# Nanobody mutations at the surface of a polyketide cyclase

The target is a polyketide cyclase from an unclassified Rhizobacter, possibly one domain of it.

Target sequence: MLQDVRIVTTSIAVPWQVVYEFARQPSLLPQWASGLAAGIVEEDGRWFGDSPMGRVQIEMAPDNPYGVLDHDVTLPDGTVFSNPMRAVANGDGCELSFTVFRADGVDSAQFEKDCAHVAGDLQALKRLMESRAHR

Starting nanobody, numbered sequentially like the target: QVQLQESGGGLVQAGGSLRLSCAASGRTLSIVAMGWFRQAPGKEREFVAAIARRNGYTNYADSVKGRFTISRDNAKNTVYLQMNSLKPEDTAVYYCAALRFPPLLRFIFYWGQGTQVTVSS

The predicted pose of the binder on its target:
């Protein structure tokens, strides 16, 4: 059975390789991913953020030449959430995309809010990248 | 939507015990955990305890470890907070919370109406 889906995108006036290199680093996630504003820590090459259930593990896709920014988040109970995210060329810049699936039990109104939160974080990344490029 | 109904609050002497209950109804399939937060007058709402829906993994605030125990009855979509060795500092409105985990590392909370717990010295 297929889930409802929204691909949330933003265009960034920075070469895609620069956006990719920034966004793939777990240590930099708190600068734009608002859910990690409290920070992220590294232990033995693994990355963790805090949650009410305990620490969550964040695993980025391996370094790759294709702009794959997929990441898995593992909750303390072992549940894994996979987040497809991509950076591709858009002329001299970057088209960034994040695929949001509507999970079972999420109504349309909440799904729109989830997509809006993702869009807000992608806009934060856009502003951050473009401001750094103008310096 | 998820609806949460708390019960079990009240007035108790220091050193006493209370048991809170929270029943969840509505669209509960997306919930990854349920738990309790509390808010004393003039303070921020603070985490107390949470239990994972999938396998019962528990997490507690340091201030309540060893005194409070969270548990669940999945057949009833209900979580319980057993509060022992209560102190006046535990006086607060206790809120049941249900948590979902949407993309980009957010926990989204659904809240109950709150139940008052008052611990007299």
């Amino acid at each position: 059975m297929l889930q409802d889906v929204r691909i949330v995108t933003t265009s960034i006036a920075v070469p895609w390789q620069v956006v990719y290199e920034f966004a793939r680093q777990p240590s930099l996630l708190p600068q734009w991913a608002s859910g990690l504003a409290a920070g992220i820590v590294e232990e033995d090459g693994r990355w963790f953020g805090d949650s009410p259930m305990g620490r969550v593990q964040i695993e980025m896709a391996p370094d790759n030449p294709y702009g794959v920014l997929d990441h898995d988040v593992t909750l303390p109970d072992g549940t894994v959430f996979s987040n497809p995210m991509r950076a591709v060329a858009n002329g001299d810049g970057c088209e960034l995309s994040f695929t949001v699936f509507r999970a079972d039990g999420v109504d349309s109104a909440q799904f729109e809010k989830d997509c809006a939160h993702v869009a807000g974080d992608l806009q934060a990344l856009k502003r951050l990248m473009e401001s750094r490029a103008h310096r | 939507q998820v609806q949460l109904q708390e019960s079990g609050g009240g007035l108790v002497q220091a050193g006493g015990s209370l048991r809170l209950s929270c029943a969840a109804s509505g669209r509960t399939l997306s919930i990854v955990a349920m738990g309790w937060f509390r808010q004393a007058p003039g303070k921020e709402r603070e985490f107390v305890a949470a239990i994972a829906r999938r396998n019962g993994y528990t997490n507690y605030a340091d201030s309540v470890k060893g005194r409070f125990t969270i548990s669940r009855d999945n057949a009833k979509n209900t979580v319980y907070l057993q509060m022992n060795s209560l102190k006046p500092e535990d006086t607060a409105v206790y809120y049941c919370a249900a948590l979902r985990f949407p993309p980009l590392l957010r926990f989204i909370f659904y809240w109950g109406q709150g139940t008052q717990v008052t611990v007299s010295s």

All structures and effects on binding here come from computation, not from experiments.

## CDR1 and CDR2

For the Leu29Ser mutant, predicted binding to the target stays about the same. The binder's Leu29 rests against target Asp104, while serine hydrogen-bonds to the backbone of that residue and neighbouring Gly105. Trading packing for polar contacts seems an even exchange, and the starting design remains the template.

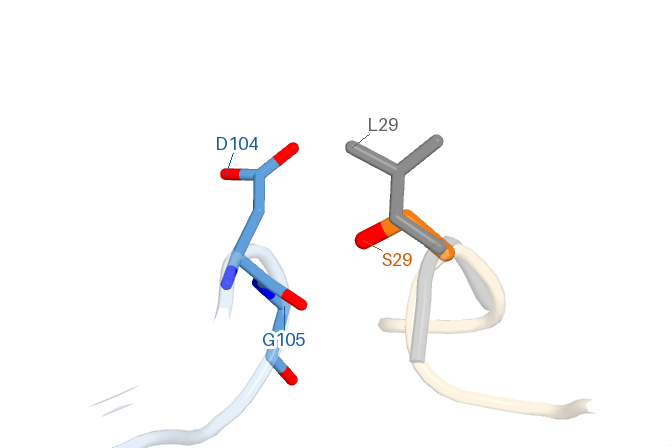
Leu29Ser beside target Asp104 and Gly105, with the old side chain gray, the new one orange and target residues blue. Throughout, dashed lines are the polar contacts of just the one model drawn; a bond that most other predictions lack is treated as absent in the text.

With Asn59Ile in place, the binder is expected to bind about as well as the template. In CDR2, Asn59 hydrogen-bonds to the backbone of target Pro52 and lies against Met53. Isoleucine cannot make that bond and meets target Pro76 instead. Binder Arg106 also loses its bonds to target Ser34 and Asp121, apparently at little net cost. The template stays.

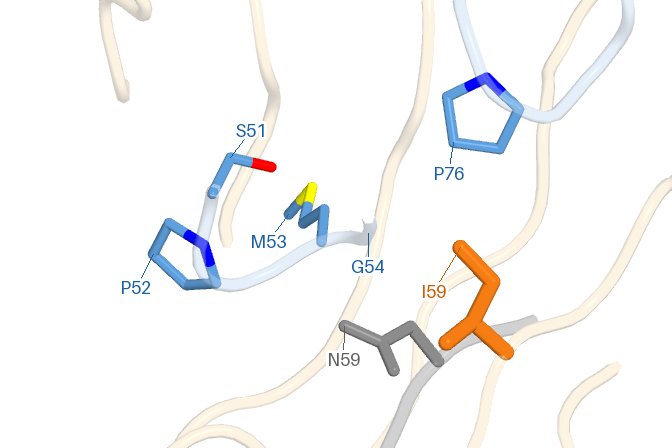
Asn59Ile with target Pro52, Met53 and Pro76.

Carrying Asn55His, the binder is predicted to bind worse, so the mutation is dropped. Asn55 sits against target Asp77 and hydrogen-bonds to its backbone, whereas histidine only grazes it. Binder Arg106 loses the same bonds as in the previous mutant, so the ring's poor fit is the likelier cause.

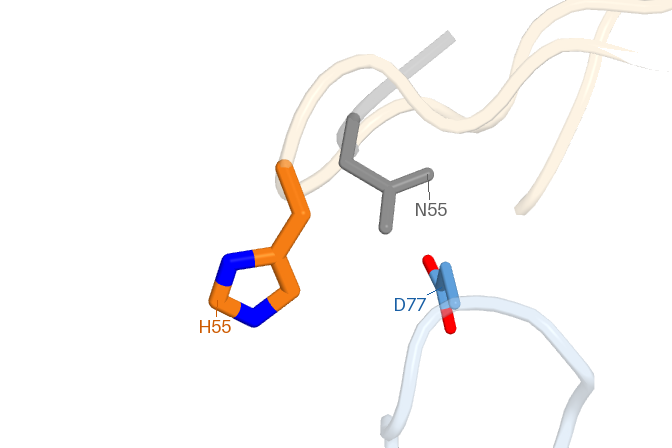
Asn55His next to target Asp77.

## CDR3 and its neighbours

For Tyr110Pro, computed binding deteriorates, and the template is unchanged. The binder's Tyr110 hardly reaches target Gln110, yet the mutant yields no reliable model of the complex. Proline restricts the backbone and lacks an amide hydrogen, so it may disturb the base of CDR3.

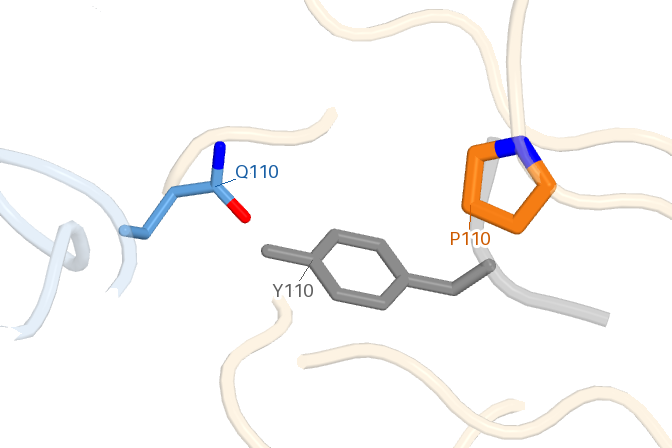
Tyr110Pro near target Gln110.

With Pro103Lys, the binder is expected to bind worse, and this mutation is also left out. Pro103 in CDR3 lies against target Phe98. No dependable placement emerges for the mutant, but a flexible, charged lysine could both loosen the loop and suit that aromatic surface poorly.

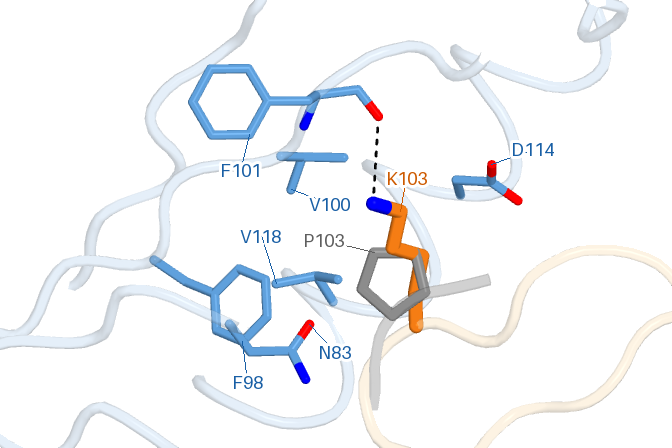
Pro103Lys with target Phe98, Val100, Asp114 and Val118.

Carrying Leu29Ser + Pro102Gly + Arg106His, the binder is predicted to improve, and this becomes the template. Ser29 bonds to target Asp104 and the Gly105 backbone. Pro102 only brushes target Asp114, and glycine makes no lasting contact, but binder Pro103 now settles against that aspartate. His106 keeps arginine's packing on target His117 while giving up the Ser34 hydrogen bond and Asp121 salt bridge.

Leu29Ser alone is neutral, which points to the CDR3 pair or the combination. Glycine may let the loop seat better, but no mutant isolates that effect.

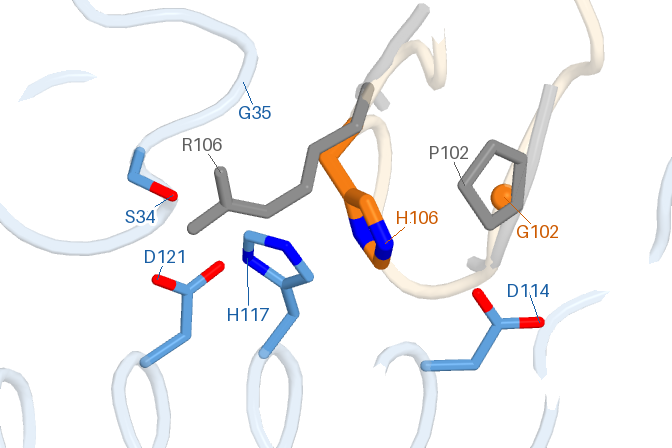
Pro102Gly and Arg106His with target Ser34, Asp114, His117 and Asp121.

For Ser29Arg, modelled binding changes little, and serine stays. Arginine replaces serine's hydrogen bonds with packing and a salt bridge to target Asp104. Pairing charges on a loop may gain little once the cost of stripping away water is paid.

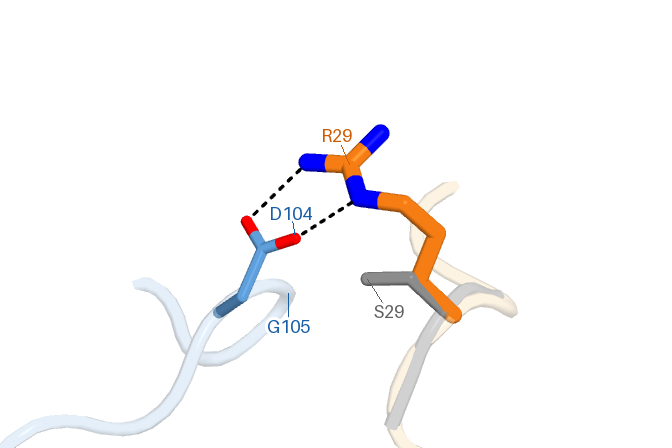
Ser29Arg beside target Asp104 and Gly105.

With Asn55Gln + Asn59Thr + Leu105Gly, the binder is predicted to bind worse, so none is kept. Gln55 still lies against target Asp77, and position 59 makes only glancing contact before and after. The clearest change is in CDR3, where Leu105 fills the space by target Leu36, Ile58 and Val73, and glycine largely vacates it. That gap is a reasonable suspect, though the mutations are not tested separately.

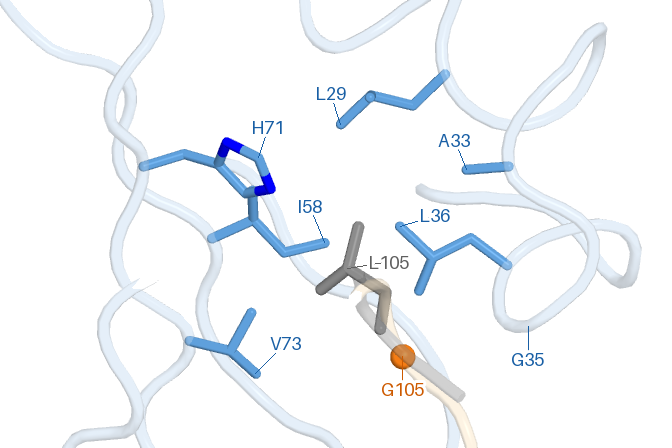
Leu105Gly with target Gly35, Leu36, Ile58, His71 and Val73.

## Around target Met53, Leu75 and Phe81

Carrying Leu99Met, the binder is predicted to bind better, making this the new template. Both side chains rest on target Met53 from the start of CDR3, so the local contacts do not explain the gain. Flexible methionine may allow a small repositioning: binder Phe47 now meets target Pro52, and binder Arg27 and Ser30 bond to target Asp104, although other CDR1 contacts go.

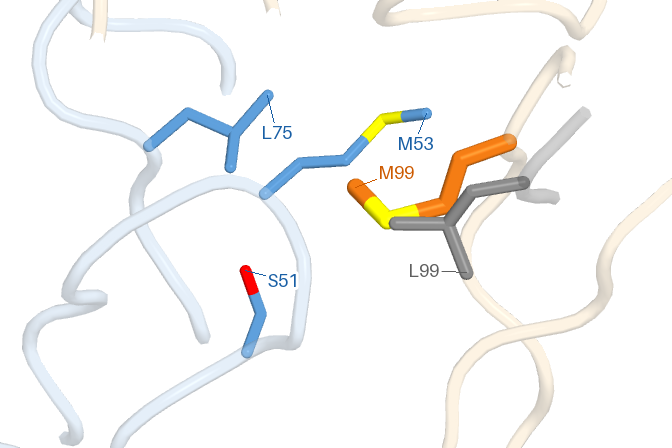
Leu99Met with target Ser51, Met53 and Leu75.

For Phe101Gly, computed binding weakens, and phenylalanine stays. Its ring covers a hydrophobic patch formed by target Val73, Leu75 and Phe81, which glycine scarcely reaches. Several CDR1 bonds to target Asp104 disappear too. New hydrogen bonds elsewhere apparently cannot make up for these losses.

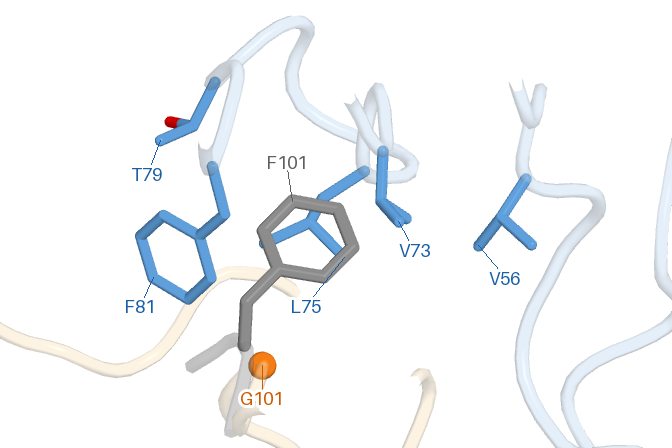
Phe101Gly over target Val73, Leu75 and Phe81.

With Phe107Trp, the binder is expected to bind better, and the mutant becomes the template. In the preceding template, Phe107 packs only against target Ser51. Tryptophan keeps that contact and extends across Pro52, Met53 and Leu75, while binder Val32 gains contact with target Phe81. The larger ring seems to fill spare room between the target's loop and its hydrophobic patch.

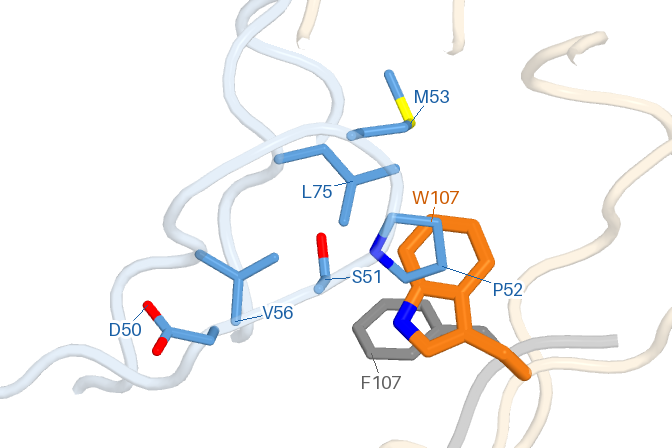
Phe107Trp with target Ser51, Pro52, Met53 and Leu75.

## CDR1 and the sides of CDR3

Carrying Ser29Asn, the binder is expected to bind much as before, so serine remains. Asparagine packs and hydrogen-bonds with target Asp104 itself, replacing serine's bonds to the Asp104 and Gly105 backbone. Leucine, serine, arginine and asparagine all look comparable here, suggesting a tolerant position.

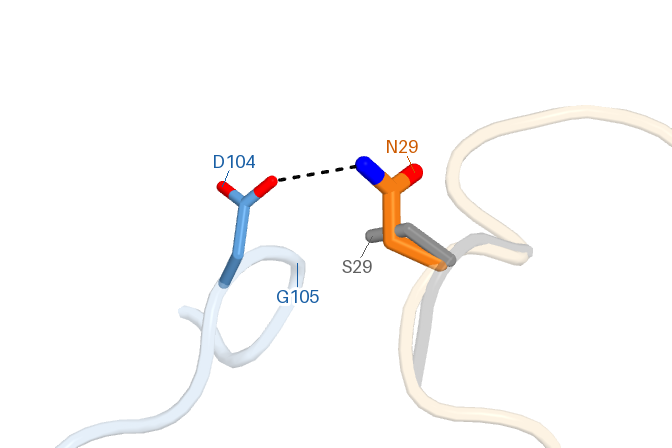
Ser29Asn beside target Asp104 and Gly105.

For Arg27Ile + Ser30Tyr + Phe109Arg, predicted binding deteriorates, and the set is discarded. Ile27 removes a possible repulsion from target Arg102 but loses arginine's contact with Gly105. Tyr30 lies against target Gly105 and Val106, which serine only skims. Arg109 gives up most of phenylalanine's packing on target Pro52, and binder Ser29 loses its bonds to the target backbone. The losses seem to outweigh the gains, with no single mutation clearly responsible.

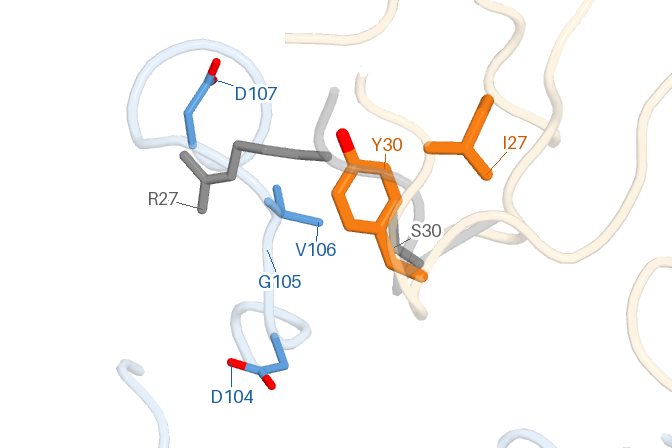
Arg27Ile and Ser30Tyr along target Asp104, Gly105, Val106 and Asp107.

With Met99His, the binder is expected to bind far worse, so methionine stays. Met99 now packs against target Pro52, while histidine makes only faint contact with Pro52 and Met53. Binder Asn59 loses its hold on that loop, and binder Val32 leaves target Phe81. A rigid, polar ring likely fits badly where leucine is tolerated and methionine preferred, unsettling its neighbours.

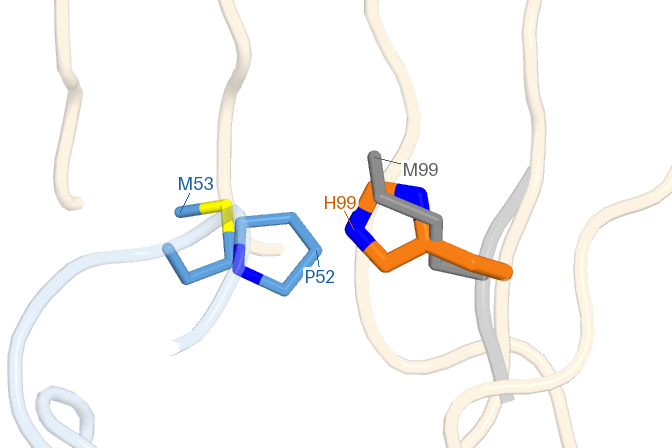
Met99His with target Pro52 and Met53.

## The target's strands and surrounding rim

Carrying Leu105Glu, the binder is predicted to improve, and this becomes the template. Leucine contacts target Leu36, Ile58 and Val73. Glutamate loses Ile58 but keeps the other two, adds Gly35 and His71, and hydrogen-bonds to His71. Its methylene groups probably preserve enough packing while the carboxylate finds a polar partner in an otherwise greasy site. That also fits the suspicion that glycine leaves a gap here.

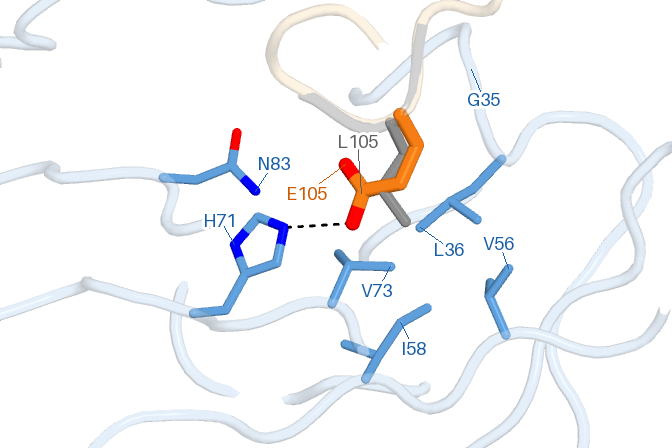
Leu105Glu with target Gly35, Leu36, Ile58, His71 and Val73.

For Ser30Glu + Tyr57Gly + Arg100Ser, modelled binding declines, and the template stands. Glu30 makes closer contact than serine with the target's loop from Ala103 to Gly105, but Gly57 loses tyrosine's packing on target Pro76. Ser100 gives up arginine's contact with target Val106, its hydrogen bond to Gln110 and its salt bridge to Asp114. Either truncation could account for the decline, and Glu30 cannot be cleared.

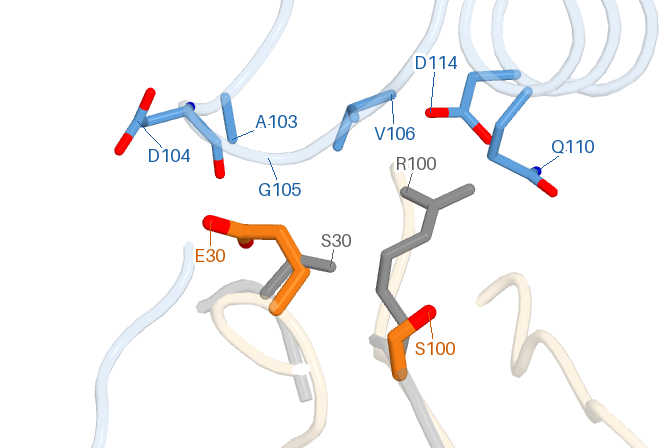
Ser30Glu and Arg100Ser with target Ala103, Asp104, Gly105, Val106, Gln110 and Asp114.

With Val32Pro, the binder is predicted to bind worse, so valine is kept. Val32 nestles against target Met53, Leu75 and Phe81, whereas proline holds no stable contact. Binder Ser29 also loses its bonds to target Asp104, suggesting that proline reshapes CDR1 as well as removing packing.

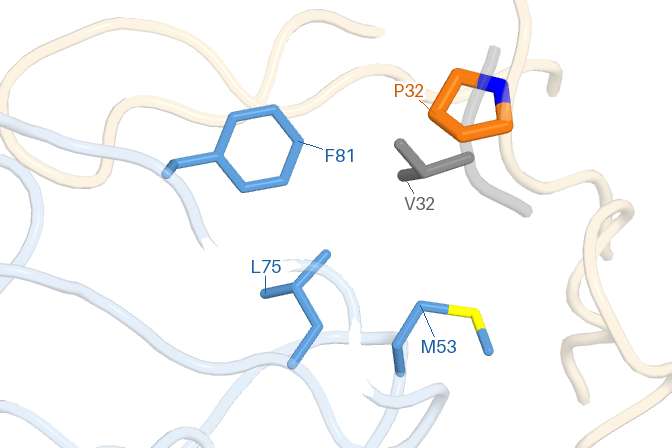
Val32Pro with target Met53, Leu75 and Phe81.

## The interface as a whole

The best design carries Leu29Ser + Leu99Met + Pro102Gly + Leu105Glu + Arg106His + Phe107Trp. It is predicted to bind far better than the starting nanobody, and its interface is modelled with confidence.

Final sequence: QVQLQESGGGLVQAGGSLRLSCAASGRTSSIVAMGWFRQAPGKEREFVAAIARRNGYTNYADSVKGRFTISRDNAKNTVYLQMNSLKPEDTAVYYCAAMRFGPLEHWIFYWGQGTQVTVSS

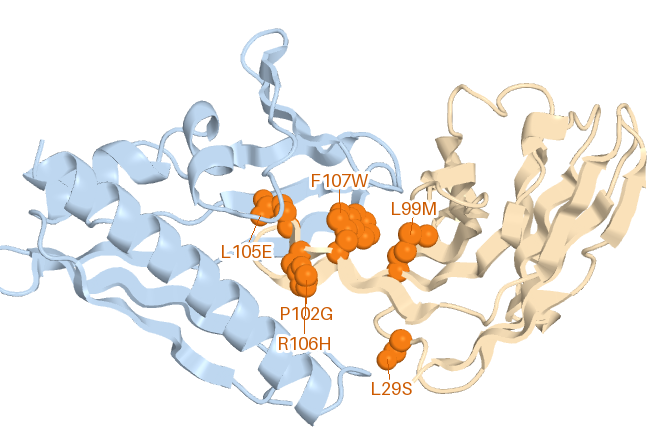
The whole final complex, with the target pale blue, the binder pale orange and side chains that differ from the start as orange spheres.

The predictions favor a hydrophobic core built mainly from CDR3. Binder Phe101 and Val32 cover the target's Leu75 and Phe81, a large aromatic at 107 spans the target's Ser51 to Met53, and flexible, nonpolar Met99 sits by target Pro52. Binder Pro103 rests on target Phe98, as does the untested Leu104. At binder position 105, glutamate is favored, combining packing with a hydrogen bond to target His71.

Around that core, asparagine at binder position 55 suits target Asp77 better than histidine. Binder Arg100 and Tyr57 look worth keeping and Gly102 and His106 worth adopting, although each is judged only in combination. Binder position 29 accepts varied side chains, and 59 tolerates isoleucine.

The predictions argue against histidine at binder position 99 most strongly, and also against glycine at 101, lysine at 103 and proline at 32 or 110. On this target, filling the hydrophobic surface and pairing a polar group with its His71 appear to matter more than adding bonds at the rim.